Mutating a nanobody against ribonuclease VapC

The target, bacterial ribonuclease VapC: MSRAVLDASALLALLNQEVGAEKVAPFLADAAISTVNLAEVVTRLALAGMPESAIREVLNVLPLETVLFDVEQSIEVGLLAPATRPSGLSLGDRVCLVLARRLDATAVTADQAWADIDAGVSVKLIR

The starting binder, a nanobody (VHH): EVQLVESGGGLVQPGGSLRLSCTASGMTRRIIFIGWYRQAPGNQRELAATIIGNFIEIYADSVKGRFTISRDKNTVYLQMNSLKPEDTAVYYCHLVILGPTQPGADYWGQGTQVTVSS

The two are predicted to dock like this:
Amino acid sequence: MSRAVLDASALLALLNQEVGAEKVAPFLADAAISTVNLAEVVTRLALAGMPESAIREVLNVLPLETVLFDVEQSIEVGLLAPATRPSGLSLGDRVCLVLARRLDATAVTADQAWADIDAGVSVKLIR
Amino acid sequence: EVQLVESGGGLVQPGGSLRLSCTASGMTRRIIFIGWYRQAPGNQRELAATIIGNFIEIYADSVKGRFTISRDKNTVYLQMNSLKPEDTAVYYCHLVILGPTQPGADYWGQGTQVTVSS
């Protein structure tokens, strides 16, 4: 049984029913997301014009554990930048990878740039 | 433009069954989820069951094993078996939509009464 940590692209693919959405669904049984990546998802929903009440209901029904981003994670995220810079991963991508490493979980993403990451974390590409 | 048409409520004895339906029309945007919330007198509205996309069913713990949600295009059904007095509530259809060129939105049905009483 493999625990998963979702990045924003994976969760958005599920919500938008994009290619790969069906590959996210099995991970939801034991999934976590950092509050940083959750903020990215909320940002995208808000920019799409979704009202606050609807956004809150979407988050309420999703069976995800939300994990607060703290100082120790901040340091680990910064320290991960040299290893991930060649792949062009954003700050939020590194947040997801750090959380996955801390939980000994698979990082789930729609971003193919993660395929070449050597960060000590199993990665599942959903497309 | 968007309309939700609910049916299927009623009075039933404990242990009985009801099947709710809700048909959504007037949409040109993706449904993120469609499902059912319920509100008993004196309580806050709570999720009963919803389906995300076409394949993820979410149930409140209080109804797992007794209720089954299903979706056929823009119609969602809630099969309610082994009904208990505590299932007595107004059941509301709830729809959340998102589109590429128009704002996301949510919509609520008018509600249908379910009463479980001996």
């Amino acid at each position: 049984m493999s625990r998963a940590v979702l990045d924003a692209s994976a969760l958005l693919a599920l919500l938008n029913q994009e290619v790969g959405a069906e590959k996210v669904a099995p991970f939801l049984a034991d999934a976590a997301i950092s509050t940083v990546n959750l903020a990215e998802v909320v940002t995208r929903l808000a920019l799409a014009g979704m009202p606050e009440s609807a956004i809150r209901e979407v988050l309420n029904v999703l069976p995800l554990e939300t994990v607060l981003f703290d100082v120790e994670q901040s340091i680990e995220v910064g320290l991960l930048a040299p290893a991930t810079r060649p792949s062009g991963l954003s700050l939020g991508d590194r947040v997801c990878l750090v959380l996955a490493r801390r939980l000994d979980a698979t990082a789930v993403t729609a971003d193919q740039a993660w395929a070449d990451i050597d960060a000590g974390v199993s990665v599942k590409l959903i497309r | 433009e968007v309309q939700l048409v609910e049916s299927g409520g009623g009075l039933v004895q404990p242990g009985g069954s009801l099947r709710l339906s809700c048909t959504a029309s007037g949409m040109t945007r993706r449904i993120i989820f469609i499902g059912w919330y319920r509100q008993a007198p004196g309580n806050q509205r709570e999720l009963a069951a919803t389906i995300i996309g076409n394949f993820i069913e979410i149930y409140a713990d209080s109804v797992k094993g007794r209720f089954t949600i299903s979706r056929d295009k823009n119609t969602v059904y809630l099969q309610m078996n082994s009904l208990k007095p505590e299932d007595t509530a107004v059941y509301y259809c709830h729809l959340v939509i998102l589109g590429p060129t128009q704002p996301g939105a949510d919509y609520w049905g008018q509600g249908t009464q379910v009463t479980v009483s001996s």

The site is mostly helical and draws on target residues from L14 to L28 and from L45 to P63. At the start, the binder's CDR1 loop meets target L15, N16 and Q17 and reaches E57, V58 and V61. CDR2 covers target L14, A21, E22, A25, L28, V61 and P63, while CDR3 lies along A48, G49, M50, A54 and E57. From the binder's framework, Y37 hydrogen-bonds to target E57.

Residues are numbered sequentially along each chain, not by an antibody scheme. All structures and changes in binding here are computed, and none has been checked by measurement. Each mutant is made from, and compared with, the best binder so far, called the template.

1. What does F to R at position 33 do? The mutant is a far poorer predicted binder, and the template stays. In CDR1, F33 rests against target E57, V58 and V61. Arginine might seem a partner for E57, but the mutant cannot be placed reliably, so its contacts are unknown. Putting a charge against the valines is a likely cost.

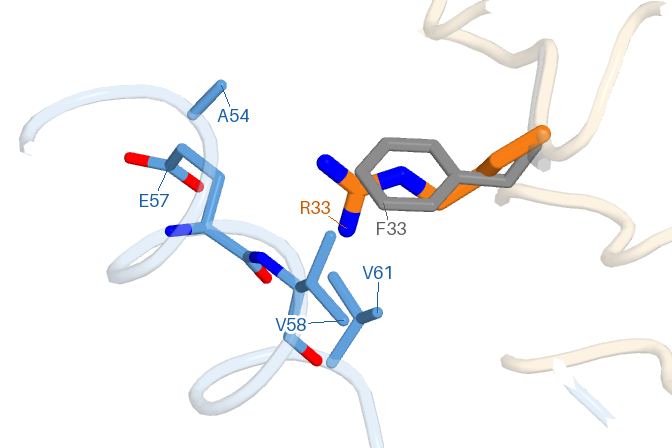
F to R at position 33, laid onto the template's pose, with the old side chain gray, the new one orange and target A54, E57, V58 and V61 blue. Throughout, dashed lines are the polar contacts of just the one model drawn; a bond that most other predictions lack is treated as absent in the text.

2. How does F to L at position 55 fare? It performs about the same in silico and is not kept. The CDR2 ring spans target L14, A21, E22 and A25, whereas the smaller leucine reaches only A21 and E22. The ring's extra reach appears to add little.

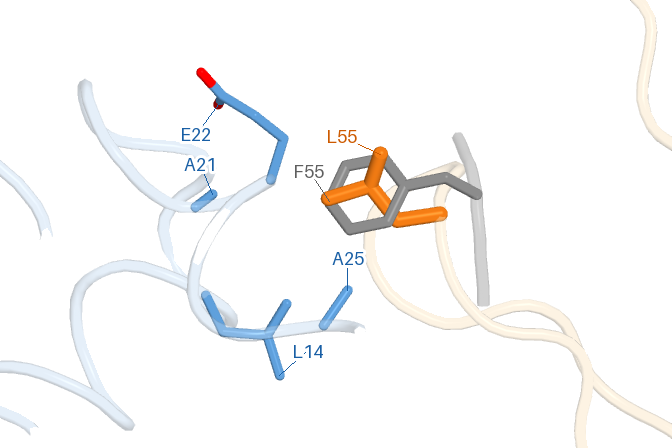
F to L at position 55, beside target L14, A21, E22 and A25.

3. What comes of I to V at position 32? The mutation is computed to be neutral, so the template keeps I32. Both side chains touch target L15 from CDR1, and valine, one carbon smaller, seems to offer that leucine much the same nonpolar surface.

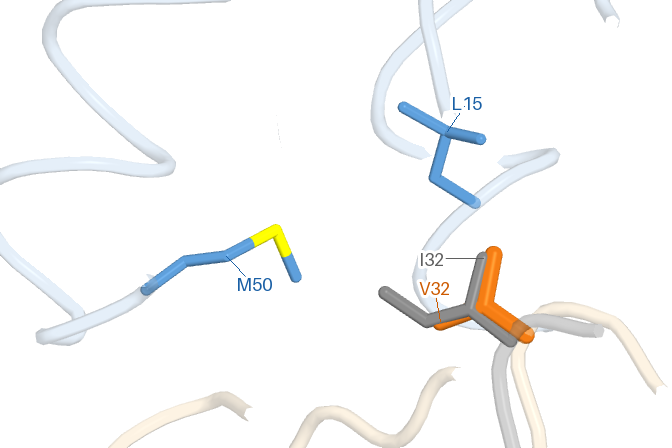
I to V at position 32, with target L15 and M50.

4. And I to M at position 32? This is a comparable predicted binder and is not carried forward. The longer, more flexible methionine keeps isoleucine's contact with target L15 and also reaches M50, without an evident benefit.

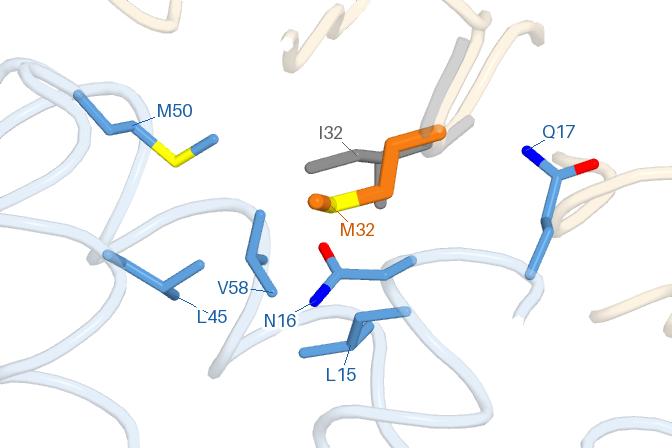
I to M at position 32, among target L15, N16, Q17, L45, M50 and V58.

5. What happens with I to M at position 56 together with I to N at position 58? The mutant underperforms in silico and is dropped. In CDR2, I56 fits against target L14, A25 and L28, but methionine retains only L28. Position 58 trades its contact with target P63 for a hydrogen bond to the V61 backbone, and binder I52 gains target L62. Lost nonpolar packing may outweigh the gains, though the pair does not show which mutation is responsible.

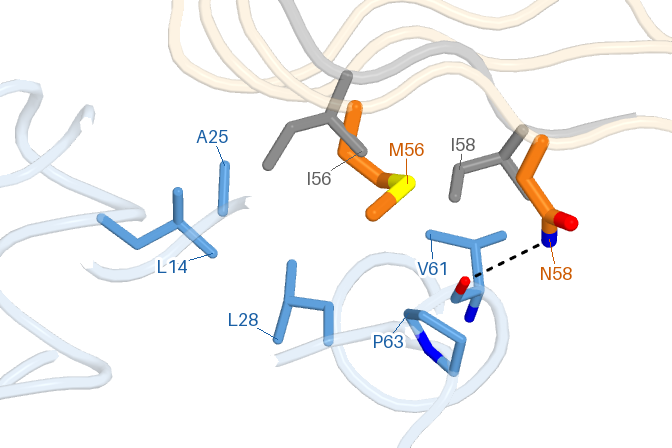
I to M at position 56 and I to N at position 58, with target L14, A25, L28, V61 and P63.

6. How does I to H at position 32 compare? It is a poorer predicted binder, and I32 remains. Isoleucine touches target L15, while the histidine mutant yields no dependable structure to inspect. Since valine and methionine are tolerated, a polar ring probably suits this spot less well than a nonpolar chain.

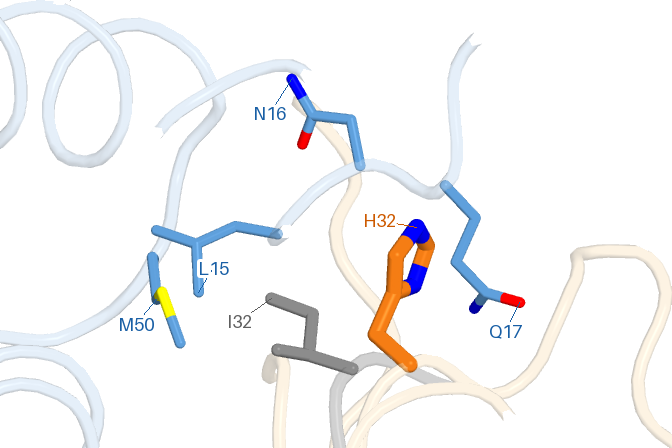
I to H at position 32, near target L15, N16, Q17 and M50.

7. What is the effect of A to V at position 105? It is computed to be highly unfavorable and is discarded. A105 in CDR3 only grazes target P51, and the mutant's placement is too uncertain to give contacts. A branched side chain may disturb the shape of the loop, but that is conjecture.

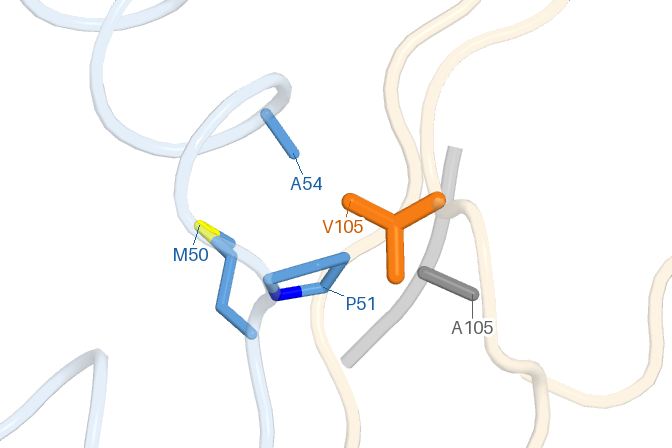
A to V at position 105, near target M50, P51 and A54.

8. What about I to Y at position 31? The mutant matches the template in silico and is not adopted. This CDR1 residue hydrogen-bonds to target Q17 through its backbone, which tyrosine also does, so the side chain seems to matter little. New contacts from binder R30 to target Q17 and from binder I52 to target V61 bring no clear gain.

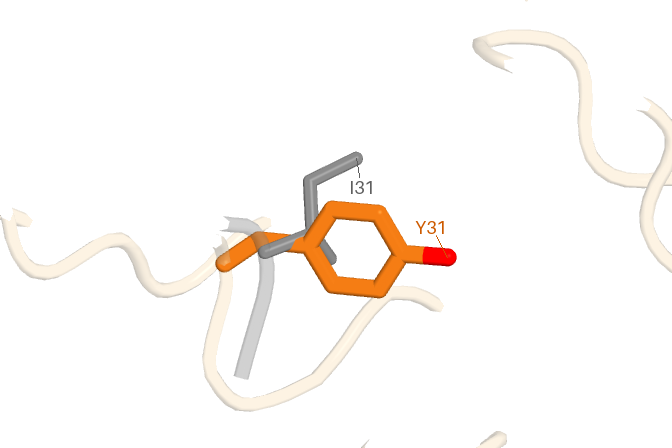
I to Y at position 31, with no target residue near enough to be drawn.

9. Where does F to S at position 55 lead? It gives a similar predicted binder, and the template is unchanged. Serine holds no steady contact where phenylalanine covers target L14, A21, E22 and A25. A new backbone hydrogen bond between binder G104 and target G49 may compensate, but leucine and serine together suggest that the ring is dispensable.

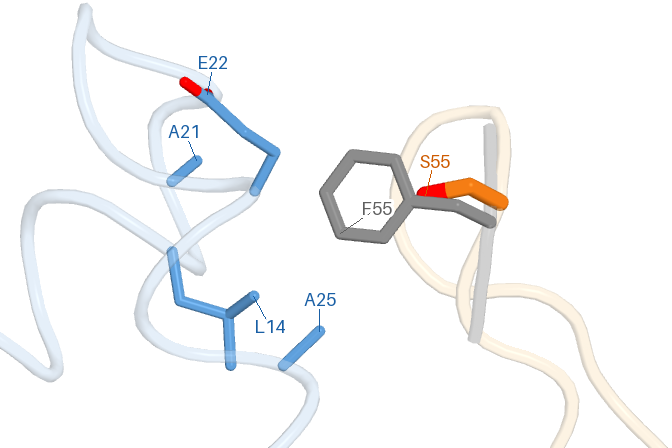
F to S at position 55, beside target L14, A21, E22 and A25.

10. How does L to M at position 98 turn out? It is computed to make little difference, so L98 stays. Leucine in CDR3 lies against target A48 and M50, and methionine extends that patch to L45. Either nonpolar chain appears adequate.

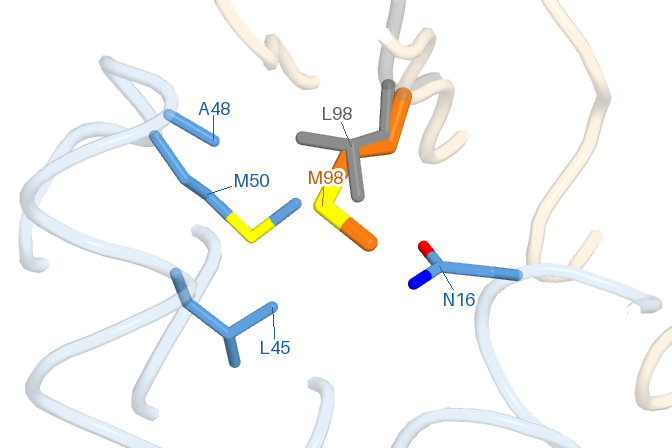
L to M at position 98, with target N16, L45, A48 and M50.

11. What follows from V to I at position 96 plus D to E at position 106? The mutant outperforms the template in silico and replaces it. Each CDR3 side chain grows by one carbon. V96 only brushes target M50 and V58, whereas I96 settles against M50 and A54. E106 keeps aspartate's contact with target A54 and adds a hydrogen bond to S53. Longer reach with unchanged chemistry plausibly improves the fit, although neither mutation can be credited alone.

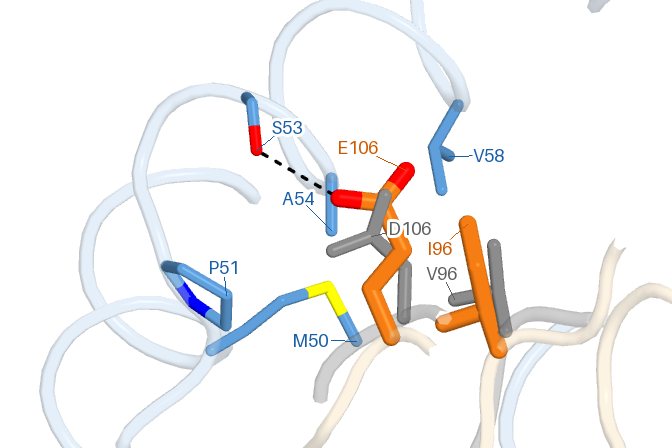
V to I at position 96 and D to E at position 106, with target M50, P51, S53, A54 and V58.

12. What follows from I to T at position 96 plus E to Y at position 106? The mutant underperforms by a wide margin in silico, so I96 and E106 stay. Isoleucine's packing against target M50 and A54 dwindles to glancing contact with threonine. Y106 retains the S53 hydrogen bond and the A54 contact and adds target P51. Binder H94 gains a hydrogen bond to target E57, but binder I58 loses target P63, and binder G104 loses its backbone bond to target A48. A smaller, polar residue at 96, a bulky ring at 106, or both may unsettle the interface.

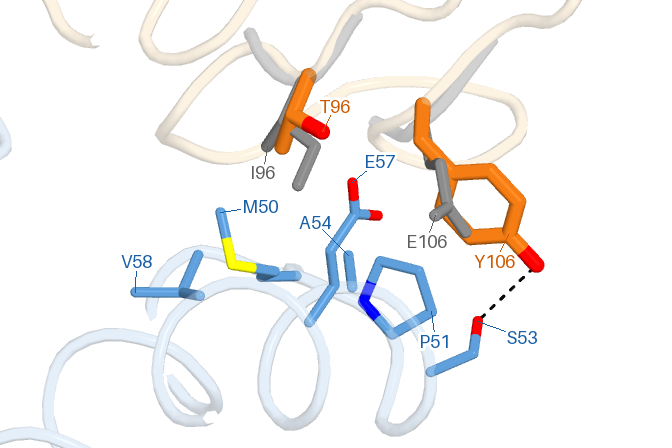
I to T at position 96 and E to Y at position 106, with target M50, P51, S53, A54, E57 and V58.

13. How does F to L at position 33 fare? It is a better predicted binder and becomes the template. Leucine touches target V58 and V61, just as phenylalanine does in the preceding template. The gains lie elsewhere: binder R30 hydrogen-bonds to the target N16 backbone, binder T50 meets target V61, and binder I96 meets target V58. A smaller side chain that stays nonpolar, unlike arginine, may let its neighbors sit closer.

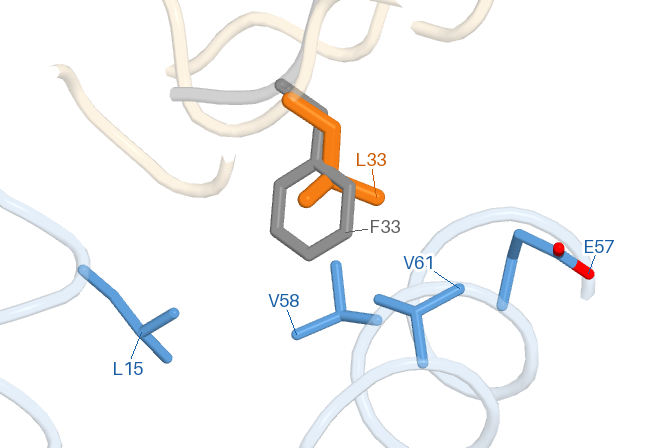
F to L at position 33, with target L15, E57, V58 and V61.

14. What does G to Y at position 104 do? It is computed to be strongly unfavorable and is not kept. G104 in CDR3 bonds backbone to backbone with target A48. Tyrosine instead lies against target M50, P51 and A54, while binder L33, F55 and I96 lose target V61, L14 and M50, respectively. Glycine's small size and flexibility probably allow a close approach that a large ring prevents.

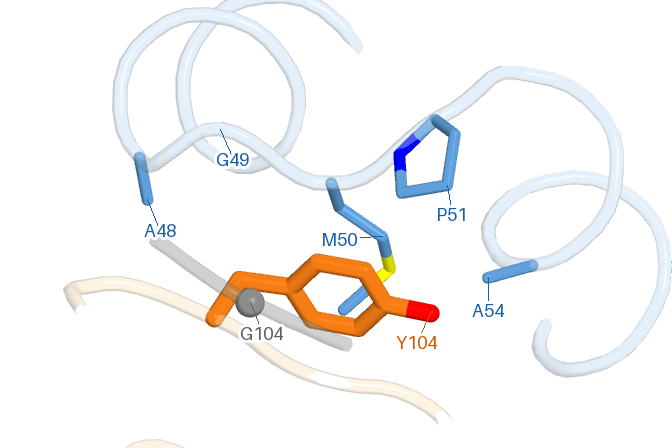
G to Y at position 104, beside target A48, G49, M50, P51 and A54.

15. What comes of L to Y at position 98? The mutant is level with the template in silico, and L98 is retained. Tyrosine keeps leucine's contacts with target A48 and M50 and adds N16 and L45, but binder R30 loses its packing with target Q17 and binder P103 parts from target G49. The position evidently has room for a ring, with gains and losses perhaps cancelling.

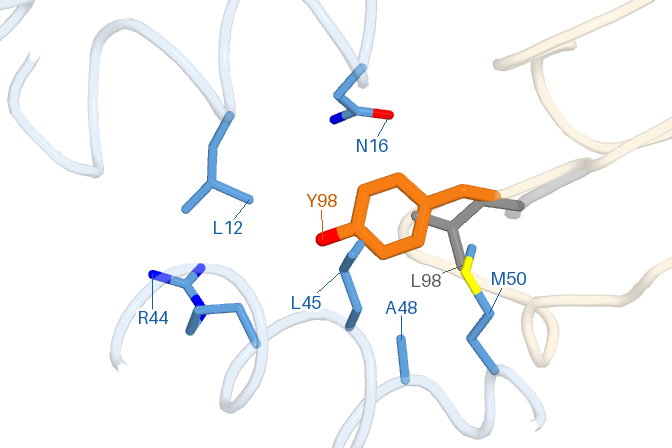
L to Y at position 98, among target L12, N16, R44, L45, A48 and M50.

16. How does A to V at position 105 behave in the current template? It is a poorer predicted binder, and alanine stays. Valine turns a faint contact with target P51 into a firm one, and binder P100 reaches target G49. However, binder I96 and L98 both lose target M50, and binder L33 loses target V61. The added bulk seems to shift CDR3 away from more useful contacts.

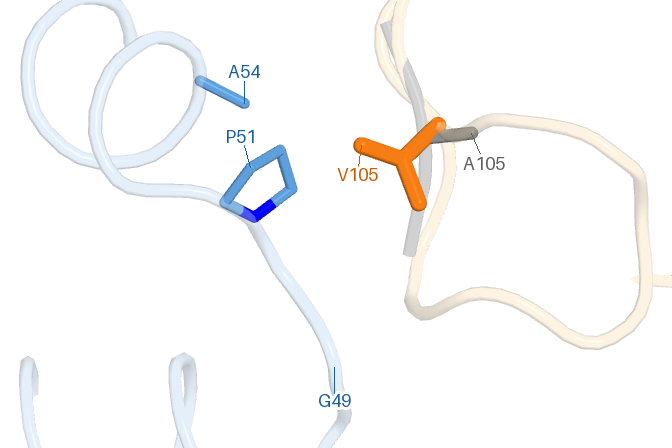
A to V at position 105, near target G49, P51 and A54.

17. How does I to V at position 32 behave in the current template? It is computed to be favorable, and the mutant becomes the template. Isoleucine rests on target L15, while valine only skims L15, M50 and V58. Binder N54 gains a hydrogen bond to target Q17 as binder R30 loses its packing there. These contacts do not fully explain the gain. Because the same mutation is neutral in the starting binder, its value appears to depend on the changes since made at positions 33, 96 or 106.

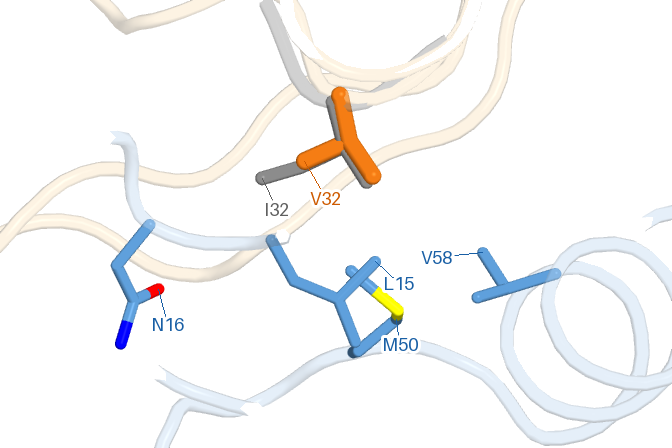
I to V at position 32, with target L15, N16, M50 and V58.

18. What is the effect of I to T at position 58? The mutant underperforms in silico and is set aside. Like asparagine before it, threonine gives up isoleucine's contact with target P63 for a hydrogen bond to the V61 backbone. Binder I56 picks up target P63 and binder H94 touches target E57, but binder L33 loses target V61. With position 58 now changed alone, nonpolar contact with the proline looks more valuable than the hydrogen bond.

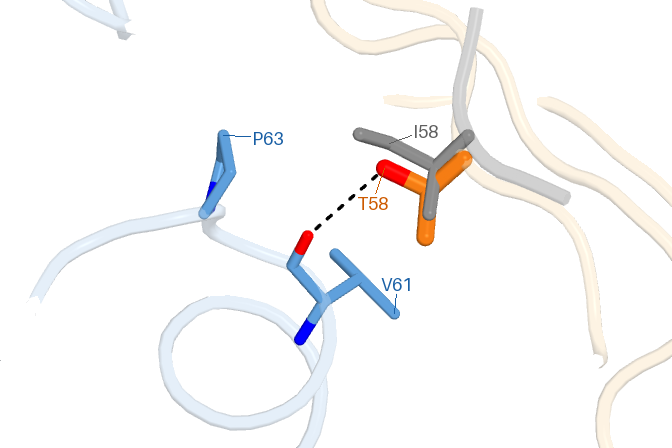
I to T at position 58, beside target V61 and P63.

The best design overall is mutant 17, a far better predicted binder than the start, with a confidently modelled interface. It carries I to V at position 32, F to L at position 33, V to I at position 96 and D to E at position 106.

Its sequence: EVQLVESGGGLVQPGGSLRLSCTASGMTRRIVLIGWYRQAPGNQRELAATIIGNFIEIYADSVKGRFTISRDKNTVYLQMNSLKPEDTAVYYCHLIILGPTQPGAEYWGQGTQVTVSS

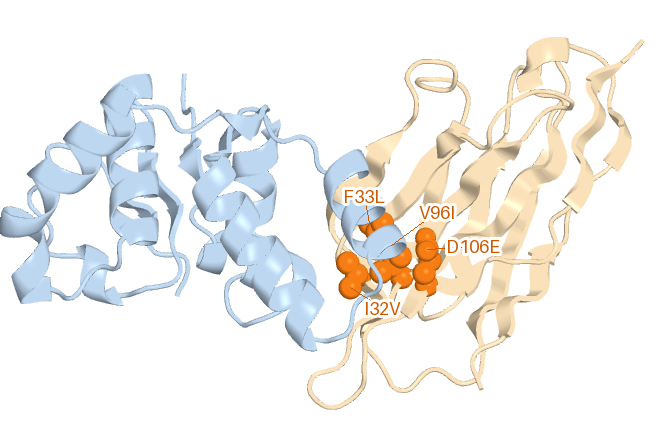
The final complex, with the target pale blue, the binder pale orange and the side chains that differ from the start as orange spheres.

So what does this target want from a binder? The predictions favor medium-sized aliphatic side chains on its nonpolar surface: binder L33 against target V58 and V61, I96 against M50, A54, E57 and V58, I58 against P63, and I56 against L14, A25 and L28. The evidence for positions 56 and 96 comes only from paired mutations. Position 32 does best with a nonpolar residue, and with valine once the other changes are present.

Around this core, the favored design hydrogen-bonds from binder R30 to target N16, from the I31 backbone and N54 to Q17, from Y37 to E57 and from E106 to S53. It keeps CDR3 small at G104, whose backbone bonds to target A48, and at A105. Binder positions 31, 55 and 98 tolerate the replacements tried.

The predictions disfavor arginine at 33, histidine at 32, a polar residue at 58, threonine at 96 combined with tyrosine at 106, and added bulk at 104 or 105. They also caution against judging a side chain by its own contacts alone, since a local gain can come with losses across the interface.